Designing a minibinder for a FimD/PapC C-terminal domain-containing protein

The target is a FimD/PapC C-terminal domain-containing protein from Enterobacteriaceae.

Target sequence: MADFNTRVGRRVLMTLLYRGLPVPFGAEAKLKEGGSGIVGDDGQVYLTGVPEEGEISVAWSGAKQCTVHYHLAEQPEGASIIMQEEECH

Starting binder: HESDEDIFIRFFARQLRRARRELERDRSAASIERYRRYARAFGEHLRAFVRDAGIRDREEARRIAARFVAEFAGEGLSADEVREIAEAILEAAQ

Folding the sequences together gives this model.
């Protein structure tokens, strides 16, 4: 029987704001647990395996610039991509 | 209303197209590296997306792979890069 890991983490399209402005295109967002993504337009980054709460380190210009402390909103439909806006401090 | 598959494909297609346009405007080492980082991230996330969607049907996995490939194949990826991405998707669907 295959081992299914259906609840390890979530799929999230997160909008990251730094000082009220979108995080720059090309920034790297890293989960504390080791997953990562690259920020696209409008501060958006796609992440998988995201725990229900945690920390994301965000870096650009060769250095960490800020940290996100997040708590994912509940989704009634389980498999849907969570779309959520977060402040990066 | 847009499906999760549509959201995923459009997000990564926009990223890759923008990174390609930057590369065409400025062929610096930084722009080249950024484009390659996006291409790799795209493939890794695509593999994860197929797996998380519970796709067990090879025909459905091939359909999603064709959609992803079609969104950016004409935007500066080589035939080898397109094939590599398609193979990564199909491998993840196994």
């Amino acid at each position: 029987m295959a081992d299914f890991n259906t609840r390890v983490g979530r799929r999230v399209l997160m909008t990251l704001l730094y000082r009220g402005l979108p995080v720059p295109f090309g920034a790297e967002a890293k989960l504390k647990e080791g997953g990562s993504g690259i920020v696209g337009d409008d501060g958006q980054v796609y992440l998988t395996g995201v725990p229900e709460e945690g920390e994301i380190s965000v870096a650009w210009s060769g250095a960490k610039q800020c940290t996100v402390h997040y708590h994912l909103a509940e989704q009634p439909e389980g498999a849907s991509i969570i779309m959520q806006e977060e402040e990066c401090h | 209303h847009e499906s999760d598959e549509d959201i995923f494909i459009r997000f990564f297609a926009r990223q890759l197209r923008r990174a390609r346009r930057e590369l065409e405007r400025d062929r610096s080492a930084a722009s080249i590296e950024r484009y390659r980082r996006y291409a790799r991230a795209f493939g890794e996330h695509l593999r994860a997306f197929v797996r998380d969607a519970g796709i067990r049907d090879r025909e459905e996995a091939r359909r999603i792979a064709a959609r992803f490939v079609a969104e950016f194949a004409g935007e500066g990826l080589s035939a080898d890069e397109v094939r590599e991405i398609a193979e990564a998707i199909l491998e993840a669907a196994q």

All structures and changes in binding here are predicted, not measured.

Problem, trial 1. By your best estimate, do the binder mutations D4N, R34T and Y38F strengthen, weaken or preserve binding?

Solution. They strengthen it, by this estimate, and the variant becomes the working design. In helix 2, F38 lacks the hydroxyl that bonded to target backbone at G26 and V39, but lies against target F25, I38 and G40. T34 only grazes target F25. In helix 1, N4 trades a salt bridge with target R11 for a hydrogen bond to target A79's backbone. Binder R37 also loses its salt bridge to target E28. Better nonpolar packing may outweigh these losses, but no mutation is isolated.

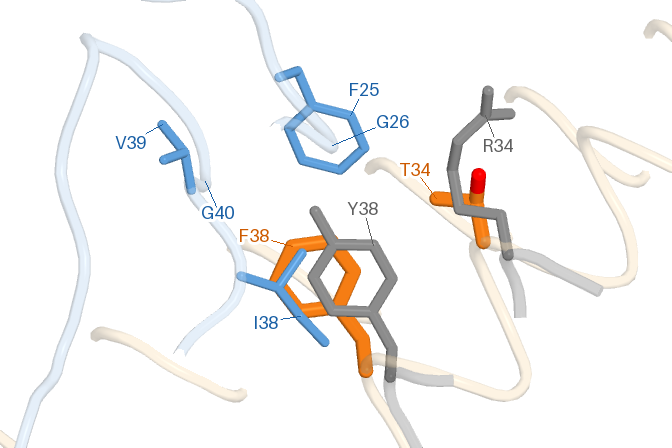
Y38F and R34T beside target F25, G26, I38, V39 and G40, with old side chains gray, new ones orange and target residues blue. The close-ups each come from a single predicted structure, whose polar contacts are dashed; the discussion ignores those that don't recur across predictions.

Problem, trial 2. Is the R14S, R18K, T34W variant predicted to strengthen or weaken binding?

Solution. It is predicted to weaken it greatly, with no reliable placement on the target. In the working design, R14 and R18 of helix 1 both form salt bridges with target D41, and R14 also pairs with target D42. Serine drops the charge and lysine offers fewer hydrogen bonds, which may loosen this acidic patch's hold. Bulky W34 could also crowd target F25.

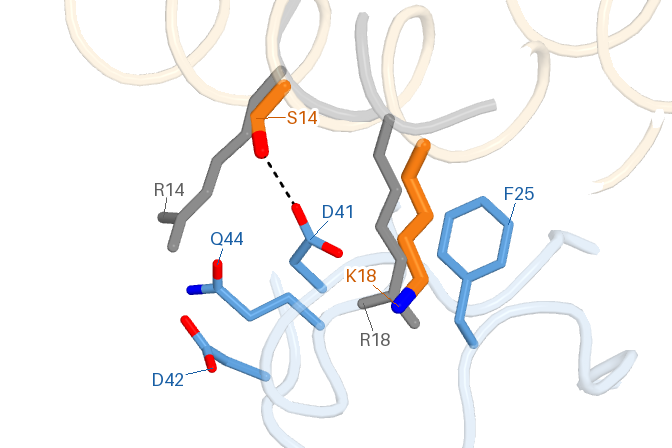
R18K and R14S near target F25, D41, D42 and Q44.

Problem, trial 3. Do F11S, T34Y and F49M make a better or a worse binder?

Solution. A much worse one, in the prediction, and its position is uncertain. F11 in helix 1 normally covers target L13, Q44, V45 and Y46, a surface serine is too small to fill. That loss is a plausible cause, though the variant also enlarges position 34 and removes the F49 ring from beside target R11.

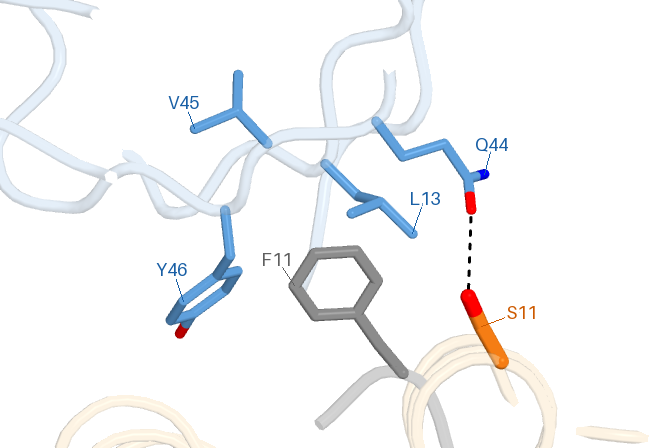
F11S facing target L13, Q44, V45 and Y46.

Problem, trial 4. Does the N4L, R37Q variant bind less or more avidly than the working design?

Solution. Far less avidly, as modelled, without a settled complex. N4 and R37 had hydrogen-bonded to target backbone at A79 and G26, respectively. Leucine's side chain cannot do this, and glutamine has less reach than arginine, so either mutation could be responsible.

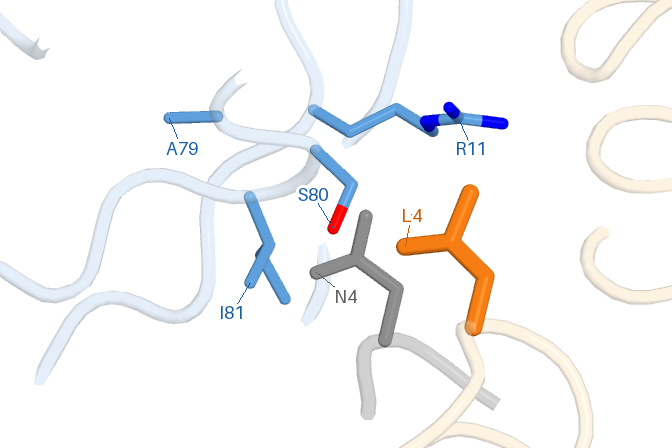
N4L near target R11, A79, S80 and I81.

Problem, trial 5. Suppose we introduce N4L, F11K and E22F. What happens to binding?

Solution. Predicted binding decreases sharply, and no dependable arrangement emerges. Lysine brings a charge where F11 covered target L13 and Y46, probably a costly thing to bury. N4 again loses its polar group. E22 only brushed target F25, and any benefit from a ring there fails to rescue the variant.

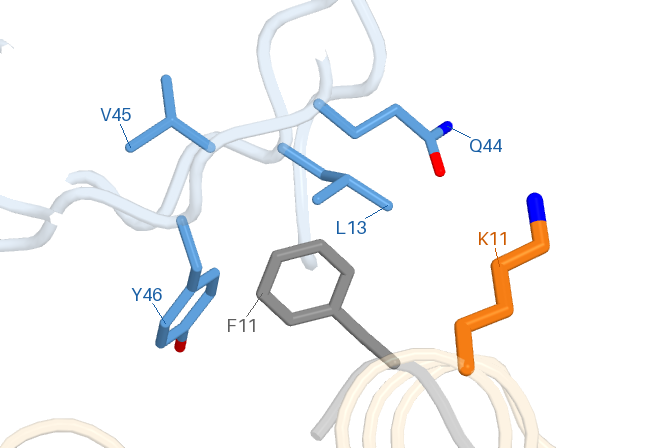
F11K beside target L13, Q44, V45 and Y46.

Problem, trial 6. Are F11Q and R18H harmful or helpful to the complex?

Solution. Very harmful, by prediction, leaving the binding geometry unresolved. Glutamine lacks the broad nonpolar face F11 presents to the target's strands. Histidine, shorter and mostly neutral, is unlikely to reproduce both R18's contact with target F25 and its salt bridge to target D41.

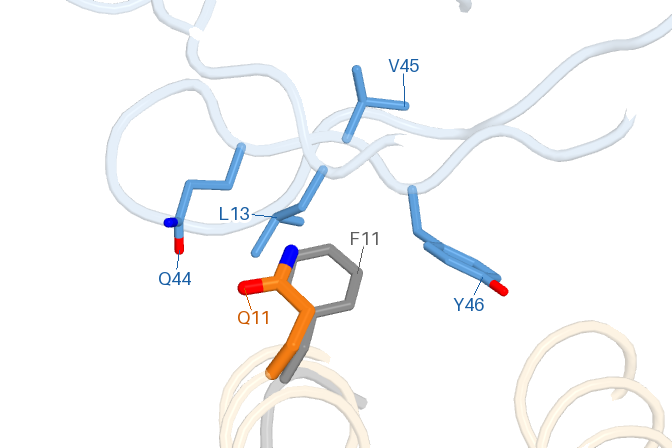
F11Q with target L13, Q44, V45 and Y46.

Problem, trial 7. Would you estimate that F11W and R37E strengthen, weaken or preserve binding?

Solution. They weaken it, by this estimate. W11 keeps phenylalanine's partners and adds a hydrogen bond to target Q44, but neighboring F12 leaves target Y46, suggesting that the larger ring shifts the fit. E37 still touches target I38 but loses the bond to target G26's backbone. New contacts elsewhere, including a hydrogen bond from binder H45 to target Y46, do not compensate.

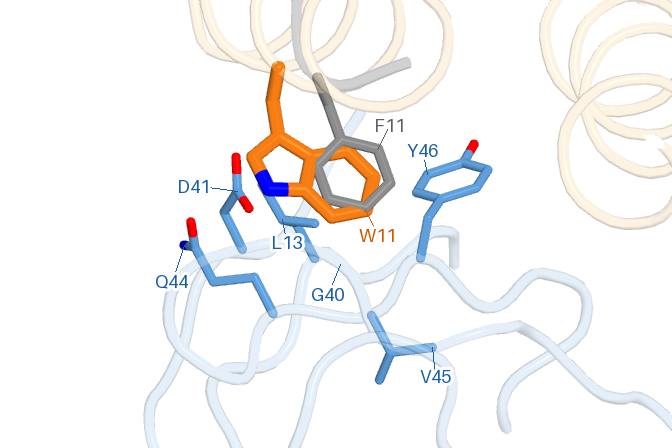
F11W among target L13, G40, D41, Q44, V45 and Y46.

Problem, trial 8. Is the F11M, H45D variant predicted to strengthen or weaken binding?

Solution. It is predicted to weaken it severely, and cannot be placed with confidence. F11 and H45, from helices 1 and 2, both rest against target Y46. Methionine is nonpolar but flexible, and aspartate is short and charged, so removing both rings may leave that tyrosine poorly covered.

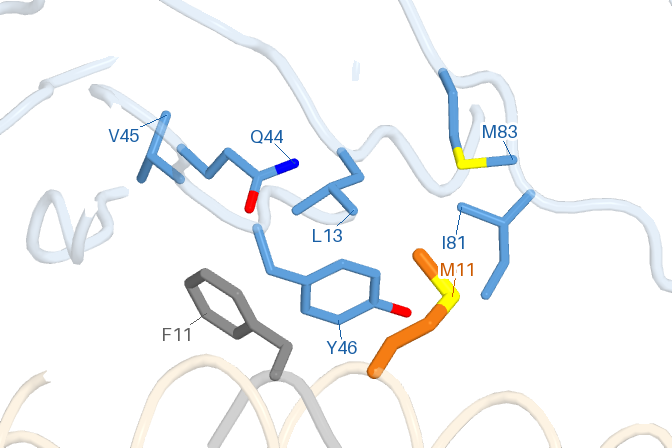
F11M near target L13, Q44, V45, Y46, I81 and M83.

Problem, trial 9. Do N4D and F38R turn the working design into a better or a worse binder?

Solution. A far worse binder, as computed, with no trustworthy orientation. Aspartate at position 4 was tolerated in the starting design, where it paired with target R11. Suspicion therefore falls on F38R, which puts a charge where a ring lay against nonpolar target F25 and I38.

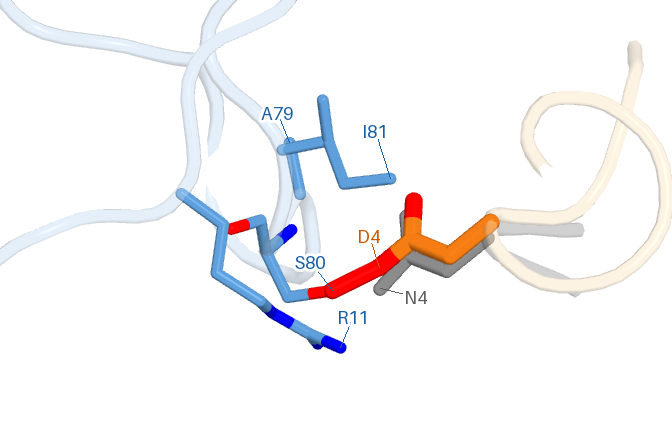
N4D beside target R11, A79, S80 and I81.

Problem, trial 10. Does the I7F, R56Q variant bind less or more avidly than the working design?

Solution. Less avidly, in the model. I7 in helix 1 touches target M83, and F7 reaches target L13 and I81 as well. However, binder F11 loses touch with target V45, so the added bulk may disturb its neighbor. Loop position 56 stays clear of the target, though an indirect effect is possible.

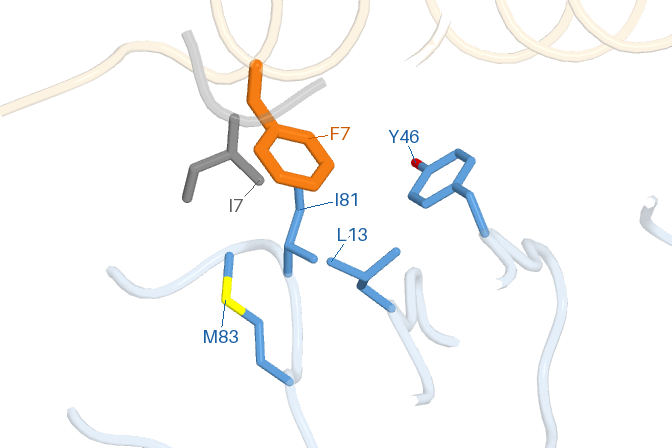
I7F near target L13, Y46, I81 and M83.

Problem, trial 11. If we introduce F11H and R37V, what happens to binding?

Solution. Predicted binding decreases steeply, and the complex is ill defined. Histidine keeps a ring at position 11, but a smaller, more polar one that probably suits target L13 and Y46 less well. Valine's side chain cannot replace R37's hydrogen bond to target G26.

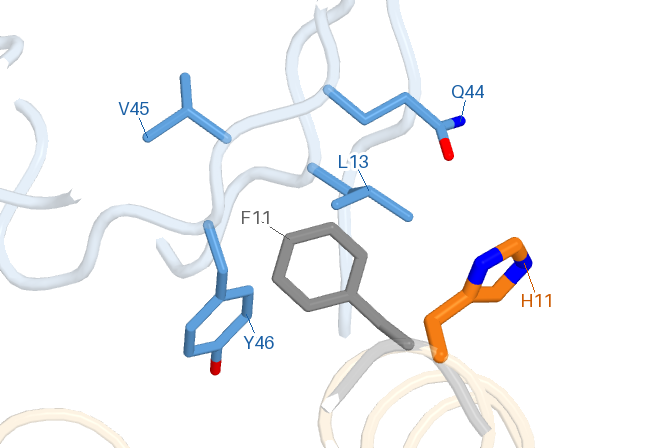
F11H against target L13, Q44, V45 and Y46.

Problem, trial 12. Are Q15K, R18F and R37L harmful or helpful to the complex?

Solution. They are predicted to be very harmful, with no convincing binding mode. Q15 had bonded to target D41's backbone, R18 to its charged side chain, and R37 to target G26's backbone. Phenylalanine and leucine cannot supply such bonds, and lysine may fit poorly beside target G40. Their separate effects are unknown.

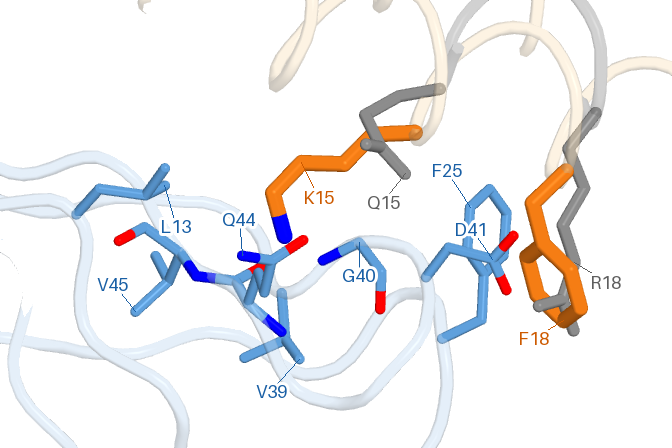
Q15K and R18F, with the variant laid onto the earlier design's pose, near target L13, F25, V39, G40, D41, Q44 and V45.

Problem, trial 13. What is your estimate for I7L, R14K and F49Y: do they strengthen, weaken or preserve binding?

Solution. They roughly preserve it, by this estimate, and the working design stays unchanged. L7 adds target L13 and I81 to the contact with M83. K14 keeps the salt bridge to target D42 but not D41, and Y49 no longer rests steadily against target R11. Small gains and losses may cancel.

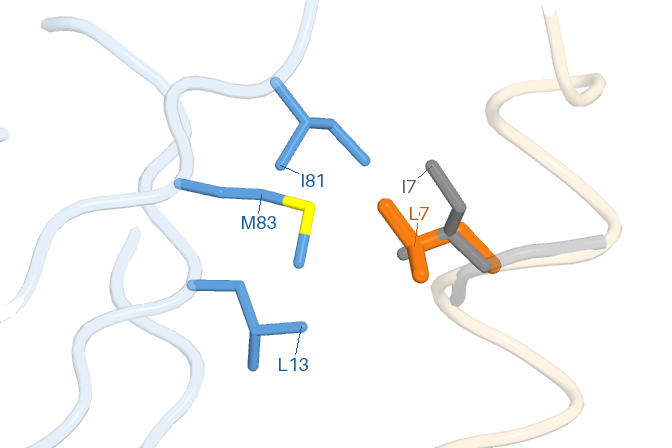
I7L beside target L13, I81 and M83.

Problem, trial 14. Is the I7V, F12L, Q15N variant predicted to strengthen or weaken binding?

Solution. It is predicted to weaken it. V7 still meets target M83, and N15 keeps glutamine's contacts while adding target F25. But L12 loses the contact F12 made with target Y46, and binder F11 and H45 also come away from that tyrosine. The F12 ring may help hold this aromatic cluster together.

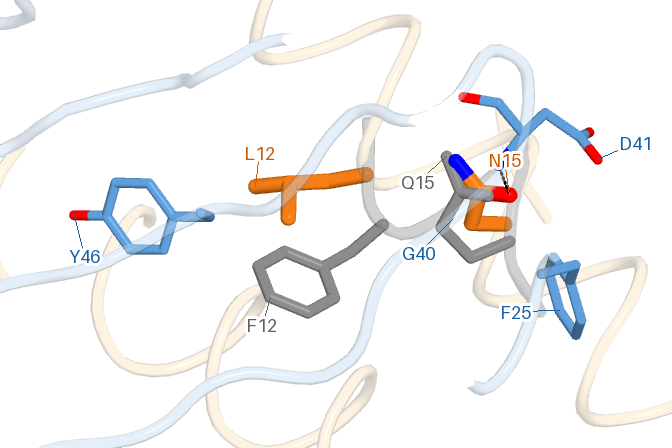
Q15N and F12L with target F25, G40, D41 and Y46.

Problem, trial 15. Do Q15N, A30E and A41S make a better or a worse binder?

Solution. A better predicted binder, which becomes the working design. The shorter N15 again touches target F25 and G40 and bonds to D41's backbone. In helix 2, E30 just reaches target S61 and S41 skims target G37 and I38. Binder F38 gains target V39, and binder H45 gains target T48, suggesting a closer fit. Q15N also appeared in the losing trial 14, so it cannot take the credit alone.

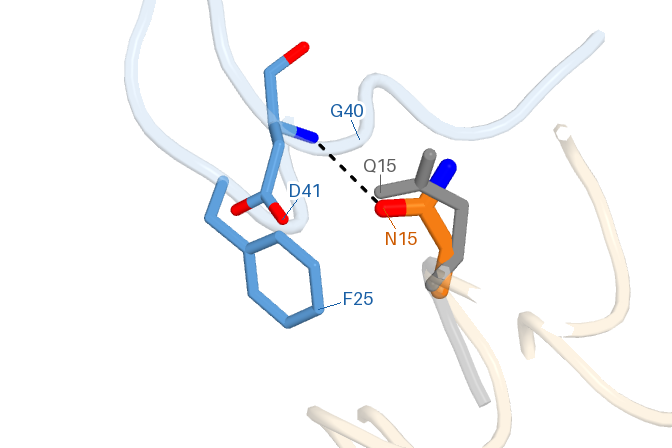
Q15N beside target F25, G40 and D41.

Problem, trial 16. Does the L77Q, I85V variant bind less or more avidly than the working design?

Solution. More avidly, by prediction, and both mutations are kept. Neither loop position 77 nor position 85 in helix 4 has a lasting target contact, before or after. Elsewhere, binder N4 moves from target S80 and I81 to touch R11 and hydrogen-bond with Y46, while binder I7 gains target L13. The binder may settle differently, but direct contacts do not explain the gain.

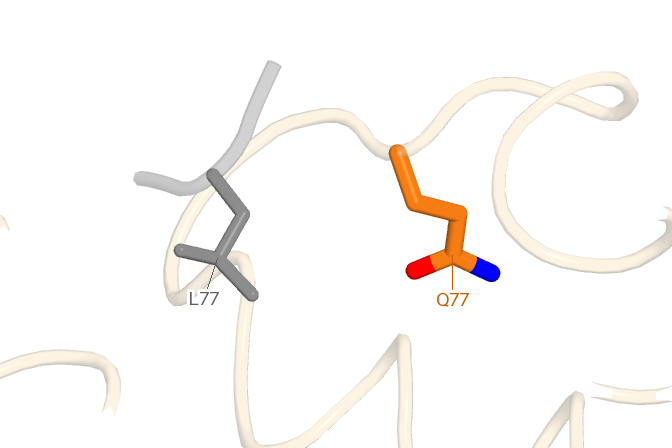
L77Q, with the old binder laid onto the new pose and no target residue close enough to draw.

The best design carries D4N, Q15N, A30E, R34T, Y38F, A41S, L77Q and I85V. It is predicted to bind far better than the start, with a confidently modelled interface.

Final binder: HESNEDIFIRFFARNLRRARRELERDRSAESIETYRRFARSFGEHLRAFVRDAGIRDREEARRIAARFVAEFAGEGQSADEVREVAEAILEAAQ

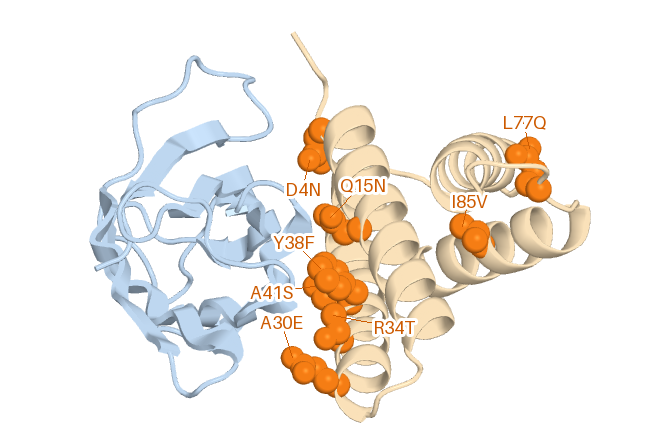
The final complex, with the target pale blue, the binder pale orange and side chains that differ from the start as orange spheres.

The predictions favor aromatic cover for the target's strands around L13 and Y46. Binder F11 is central, supported by F8, F12 and H45, with a medium-sized nonpolar residue at position 7. Against target F25 and I38 through G40, they favor binder F38 and a compact amide at position 15.

Around these patches, they favor binder R18 paired with target D41, R37 alongside target I38, and a polar residue at position 4 near target R11, which pairs with binder D52 in the final model. They argue against charge at positions 11 and 38, extra bulk at 7 or 34, and replacing F11, F12, R18 or R37. Every trial changed several residues, so these preferences remain inferences.